Mutating a minibinder against human C2CD3

Our target is human C2 domain-containing protein 3, or C2CD3, and we are working with a portion of it. The site brings together a short helical stretch with exposed hydrophobic side chains, several strands and the neighbouring loops.

Here is the target sequence: SSGLLDVGLRYRRSPRTAEGVLAARTVSISVQIIRACGLQAAAKALAEREPALQFSATVGVNASVTTHLSFLPQGEQRRTHPVACSFCPEFSHHVEFTCNLVTQHCSGEACFLAELLEFAEVIFAVYHENTKSASDIISIESCKEYLLGVVKVPTKELLIKRSGITGWY

And here is the starting binder, 80 residues long: STKIFIYVRGDSFEKLWEIAKKIIEEARKLGLYVIVTYDPKTGTLIILITGDSPEELEKVVELAKEIAEKYGAKVEVRIE

Predicted structure:
């Protein structure tokens, strides 16, 4: 197989929900992106079609990870900082999504967060980034990214496991 | 945050990579983030460093110049 990602998911209700029982209650979904490994195979596969990746496939990729909670808009995704030149980067990154207990389904209907978590996923995408060459015109977006892999972790177990979900995927 | 591009040119890829490794390590110690790209068309190693501390960024730029000089490599610096 290509690579693995070491992650953790936690679910925590707002402490104030006991007093303010109604609509103002929130929930925190904590996501830890700890590290990755085995990225060399993915990098080599990309380098077969992308000469710009030959260096990185040899010495290590500039890895970063995006995290997206499937029922949230794509613009709510978060990204780790890059770890240069590694096939087994250590991110030690933490992301917290604050969600309302009663929220809106993509169909527009109001629903309880638990209903969304039943079928939702946390989607992790692992990227390599290159700096655009000096011969390219300078722009605000001065890097090009290449997808190395995608990991999807279902959220339904958060409804059952108080300690959360952790491990390699 | 500020982006600094460090362009390193030399006649030995192995020496360029040794320079890059030292810069990566020092940037990491200072809480800065690094991306390393090699452009084979020009034989240039491009080190992109980002961070919020101008003082720490300046330290890495000066270190990069010192290391490159020690290895006989040319260094150009650009700030975005």
């Amino acid at each position: 197989s290509s690579g693995l990602l070491d992650v953790g998911l936690r679910y925590r209700r707002s402490p104030r929900t006991a007093e303010g029982v109604l609509a103002a209650r929130t929930v925190s979904i904590s996501v830890q992106i700890i590290r990755a490994c085995g990225l060399q195979a993915a990098a080599k596969a990309l380098a077969e079609r992308e000469p710009a990746l030959q260096f990185s496939a040899t010495v290590g990729v500039n890895a970063s990870v995006t995290t997206h909670l499937s029922f949230l808009p794509q613009g709510e995704q978060r990204r780790t900082h890059p770890v240069a030149c590694s096939f087994c980067p250590e991110f030690s990154h933490h992301v917290e999504f604050t969600c309302n207990l009663v929220t809106q389904h993509c169909s527009g209907e109001a629903c309880f967060l638990a209903e969304l978590l039943e079928f939702a996923e946390v989607i992790f995408a692992v990227y390599h980034e290159n700096t655009k060459s000096a011969s390219d015109i300078i722009s605000i977006e001065s890097c090009k990214e290449y997808l190395l892999g995608v990991v999807k972790v279902p959220t339904k177990e958060l409804l059952i496991k108080r300690s959360g979900i952790t491990g390699w995927y | 945050s500020t982006k600094i591009f460090i362009y390193v040119r030399g006649d030995s890829f192995e020496k360029l990579w040794e320079i890059a490794k030292k810069i990566i390590e020092e940037a990491r110690k200072l809480g800065l983030y690094v991306i390393v790209t090699y452009d084979p068309k020009t034989g240039t190693l491009i080190i992109l460093i980002t961070g919020d501390s101008p003082e720490e960024l300046e330290k890495v730029v000066e270190l990069a110049k010192e290391i490159a000089e020690k290895y006989g490599a040319k260094v150009e610096v650009r700030i975005e």

All the structures and effects we discuss come from computation, and none was measured by experiment. Each step mutates the parent sequence, meaning the best design so far.

At the start, the binder's first helix lays Phe13 and Trp17 against target Phe55, and Ile24 against target Ala84 and Cys85. Its second strand, from Tyr33 to Tyr38, runs along the site and forms hydrogen bonds with target Asn62 and Thr131.

We begin with Thr2Glu + Thr37Val + Ile79Arg. Swapped into the parent sequence, these mutations probably impair predicted binding, so we leave them behind. Binder Thr37 donates or accepts a hydrogen bond at the backbone of target Thr131. Valine has a similar shape and rests against target Asn130 and Thr131, but it has no hydroxyl and the bond disappears. Binder Ile46 also loses touch with Thr131. Positions 2 and 79 make no steady contact, so the missing bond is a reasonable suspect.

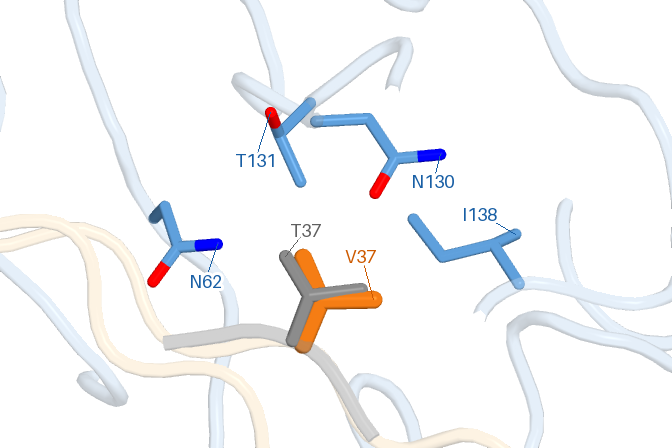
Thr37Val is shown near target Asn62, Asn130, Thr131 and Ile138, with the old side chain gray, the new one orange and target residues blue. Throughout, dashed lines are the polar contacts of just the one model drawn; a bond that most other predictions lack is treated as absent in the text.

Next is Thr2Glu + Lys3Tyr + Ile79Arg. Computationally, this binder binds comparably to the parent sequence, which stays in place. Lys3, on the binder's first strand, only grazes target Ile140 and Ser142, and tyrosine finds no lasting partner. Binder Thr37 gains a hydrogen bond to target Asn130. The other two mutations also appeared in the previous step, which adds to our suspicion of Thr37Val.

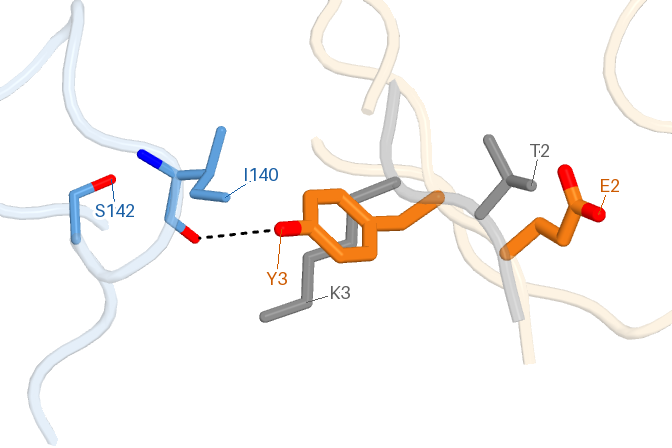
Lys3Tyr and Thr2Glu are shown with target Ile140 and Ser142.

Now take Thr2Glu + Asp11Leu + Ile23Val. Basically, this pushes predicted binding upward, and it becomes the parent sequence. The positions lie in the binder's first strand, a loop and the first helix, and none holds a target contact before or after. The contacts do not explain the gain.

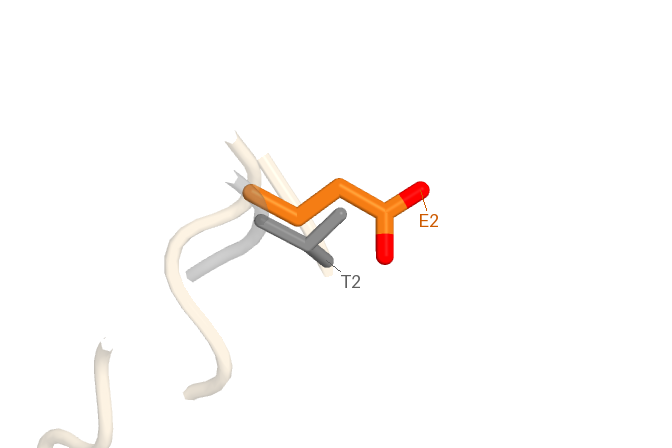
Thr2Glu is shown, with no target residue close enough to draw.

With Val34Phe in place, the model suggests that the binder binds far worse, and we keep valine. On the binder's second strand, Val34 sits against target Ala84, whereas with phenylalanine the binder cannot be placed reliably at all. This is a lone mutation, so we can assign the effect to it. Presumably the ring is too bulky for a spot where the two proteins approach closely.

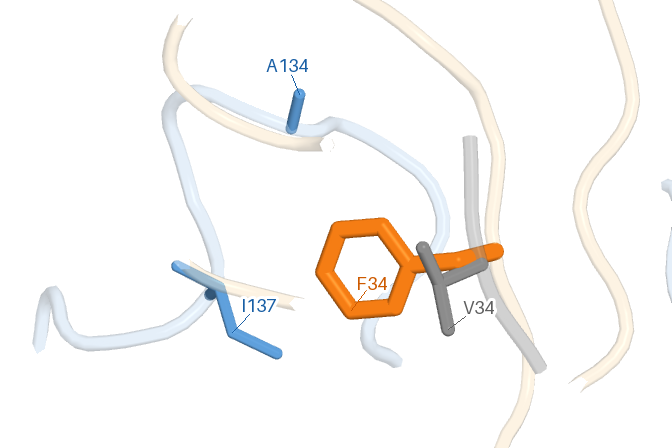
Val34Phe is shown with target Ala134 and Ile137.

For Arg9Glu + Val60Ala + Ile79Arg, the computed affinity is an improvement over the parent sequence, and all three are carried forward. They lie in the binder's first strand, second helix and fourth strand, with no stable target contact in either form. An effect on charge distribution or the binder's own fold is conceivable, but the contacts offer no answer.

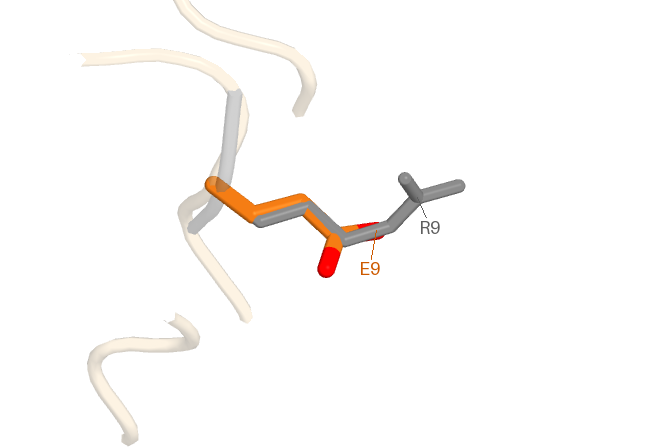
Arg9Glu is shown, with no target residue within drawing distance.

Then comes Glu9Arg + Phe13Trp + Ala64Val, which in the calculations appears to compromise binding severely and is dropped. The binder adopts a different pose. Where its Phe13 lay against target Phe55, Trp13 now meets target Leu22, Ala24 and Val102. Binder positions 9 and 64 have no steady contact either way, and we cannot tell which mutation drives the move.

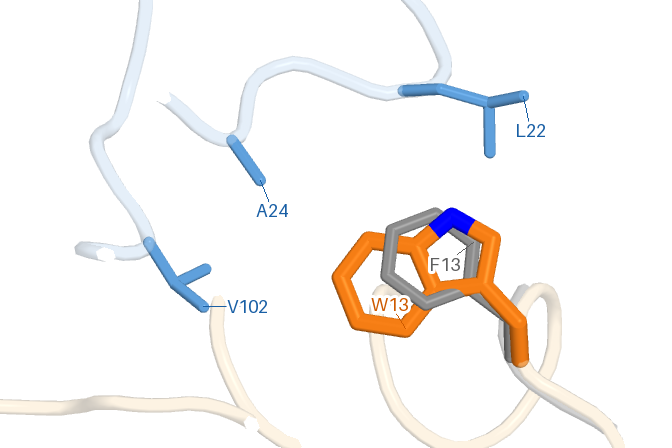
Phe13Trp is shown with target Leu22, Ala24 and Val102.

Introduced into the parent sequence, Glu9Arg + Leu11Asp + Pro40Leu greatly impairs predicted binding and is set aside. None of these binder residues was in steady contact, yet the model now finds no dependable arrangement for the complex. Two mutations restore starting residues. The third removes a proline that may stiffen the loop following the second strand, though this step does not isolate it.

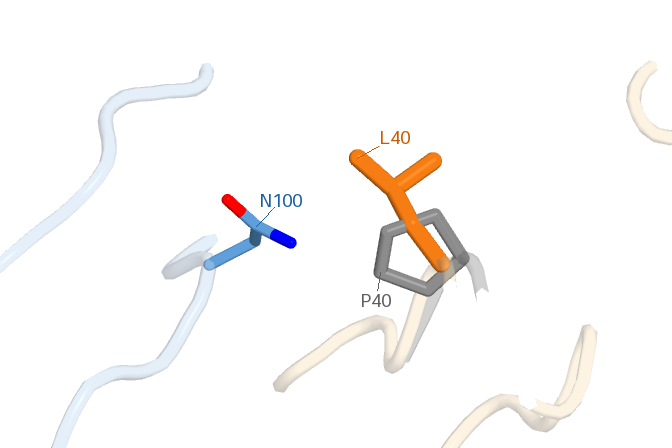
Pro40Leu is shown with target Asn100.

The binder carrying Phe5Tyr + Tyr7Asn + Leu48Thr + Glu80Asn is computed to bind about as well as the parent sequence, which we retain. Tyr5 keeps the phenylalanine's contact with target Thr131 and adds target Glu141. On the third strand, Thr48 forms a hydrogen bond to Thr131, which leucine only brushed. Position 7 has no steady partner in either design, and position 80 gives up a faint touch on Glu141. Elsewhere, binder Leu45 gains target Phe55, while binder Thr37 stops packing against Thr131. The gains and losses may simply cancel.

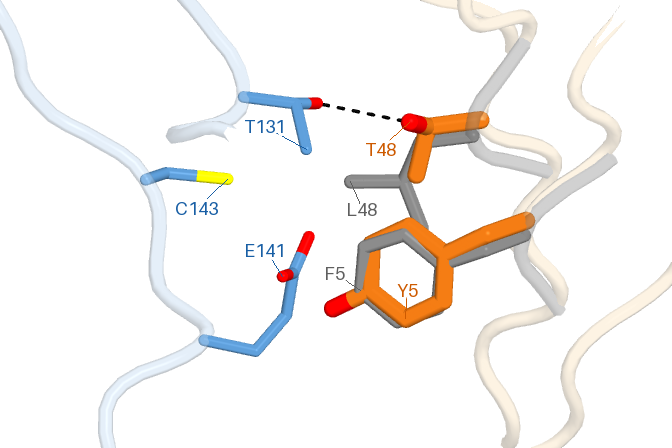
Phe5Tyr and Leu48Thr are shown with target Thr131, Glu141 and Cys143.

Now consider Val8Ile + Leu11Met + Phe13Trp + Val75Ile. This nudges predicted binding slightly upward and becomes the parent sequence. Binder Phe13 touched target Phe55, and Trp13 reaches both Phe55 and Val59, while binder Leu45 also settles against Phe55. The other mutated positions make no steady contact. The larger ring plausibly covers more of this hydrophobic patch, although the credit belongs to the group. We also learn that Trp13 does not always force the displaced pose we saw earlier.

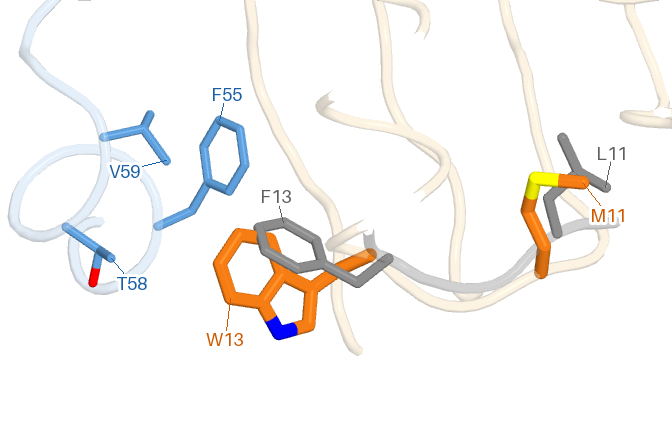
Phe13Trp and Leu11Met are shown with target Phe55, Thr58 and Val59.

With Glu25Lys + Ile75Val in place, the binder is expected to bind far worse, and the pair is discarded. Neither position had a lasting target contact, and the mutant has no trustworthy docking geometry. Reversing a charge on the binder's first helix could upset its electrostatics, but the contacts leave this result unexplained.

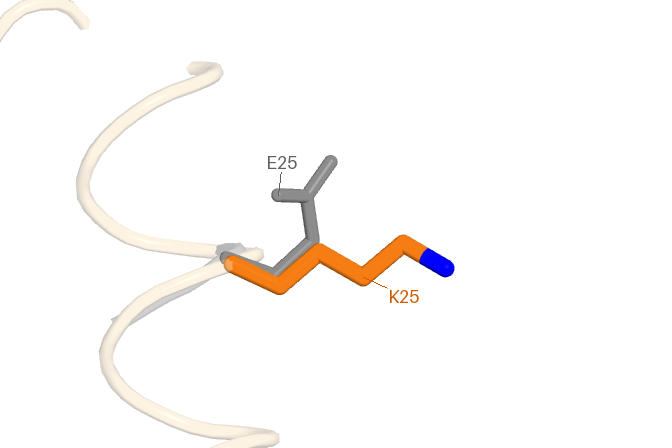
Glu25Lys is shown, with no target residue near enough to include.

For Ala60Val + Ile75Val, modelled affinity shows no real departure from the parent sequence, so nothing is carried forward. Neither position engages the target before or after. Elsewhere, binder Arg78 picks up target Ile137, while binder Ile24 lets go of target Ala84 and Cys85, perhaps an even trade.

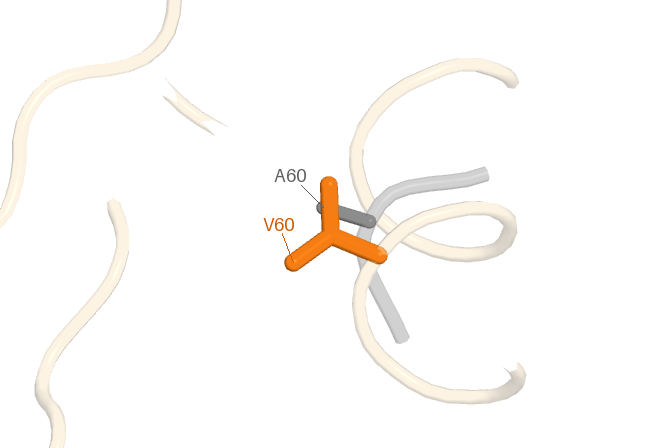
Ala60Val is shown, with no target residue close enough to appear.

According to the calculations, Met11Leu + Lys41Arg + Ile75Val appears to weaken binding sharply, and the parent sequence stands. These binder positions had no steady target partners, yet the mutant cannot be docked with confidence. Leu11 and Val75 were both present in an earlier parent, so suspicion falls on Lys41Arg, in the same loop as Pro40. A combined effect remains possible.

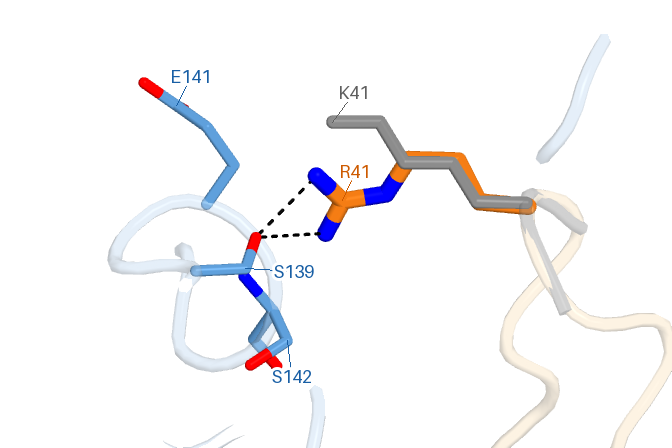
Lys41Arg is shown with target Ser139, Glu141 and Ser142.

Swapped into the parent sequence, Glu9Arg + Ile75Val leaves predicted binding about the same and is not adopted. Both binder strand positions remain without steady target contact. Since these reversions are tolerated here, the large losses in steps that included them more likely involve the accompanying mutations, such as Glu25Lys, Pro40Leu, Lys41Arg and Ala64Val.

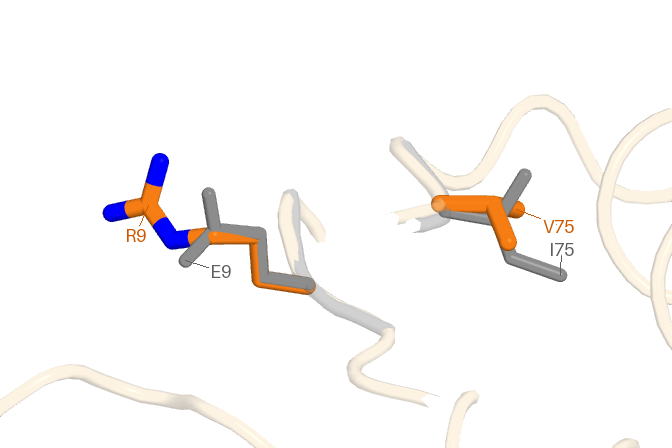
Glu9Arg and Ile75Val are shown, with no target residue near enough to draw.

The binder carrying Thr37Ile is computed to bind very unfavorably compared with the parent sequence, so threonine stays. Binder Thr37 nestles against target Asn130 and Thr131 and forms a hydrogen bond to the latter's backbone. With isoleucine, no reliable complex emerges. Both valine and isoleucine remove the hydroxyl, which suggests that the bond matters, and isoleucine's extra bulk may explain its larger penalty.

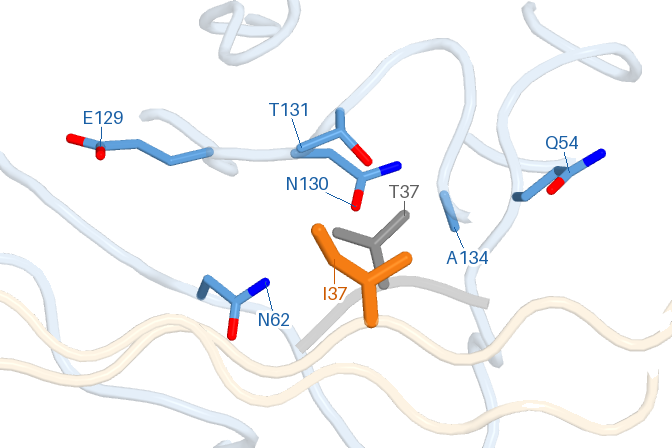
Thr37Ile is shown with target Gln54, Asn62, Glu129, Asn130, Thr131 and Ala134.

That leaves the design from the ninth step as the best overall. Relative to the start, it carries Thr2Glu + Val8Ile + Arg9Glu + Asp11Met + Phe13Trp + Ile23Val + Val60Ala + Val75Ile + Ile79Arg. It is predicted to bind far better than the starting binder, and its interface is modelled with confidence.

Here is its sequence: SEKIFIYIEGMSWEKLWEIAKKVIEEARKLGLYVIVTYDPKTGTLIILITGDSPEELEKAVELAKEIAEKYGAKIEVRRE

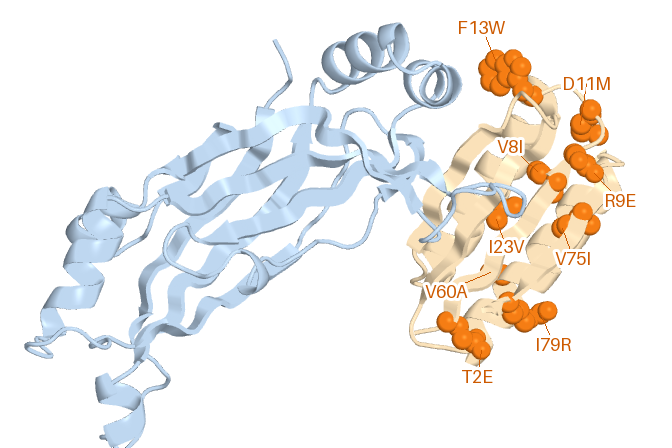
The whole final complex is shown with the target pale blue, the binder pale orange and side chains that differ from the start as orange spheres.

So what does this target want from a binder? The predictions favor hydrophobic cover for target Phe55, Val59 and Cys85, supplied by large aromatics at binder positions 13 and 17, with help from Val36, Tyr38 and Leu45. Against target Ala84, they favor a compact valine at binder position 34, alongside Ile24. Binder Tyr33 and Ile35 continue the surface over target Pro82, and the backbone of Val36 bonds to target Asn62. At binder position 37, the preference is for threonine, small and able to bond to the backbone of target Thr131. Binder Phe5 and Ile46 also rest on Thr131, and Lys3 bonds to target Ser142.

The predictions argue against a bulky ring at binder position 34 and purely hydrophobic replacements at 37. More tentatively, they discourage changing the loop at Pro40 and Lys41, reversing the charge at Glu25 or enlarging Ala64. Most of the retained mutations make no steady target contact, so the residues behind the interface deserve our attention too.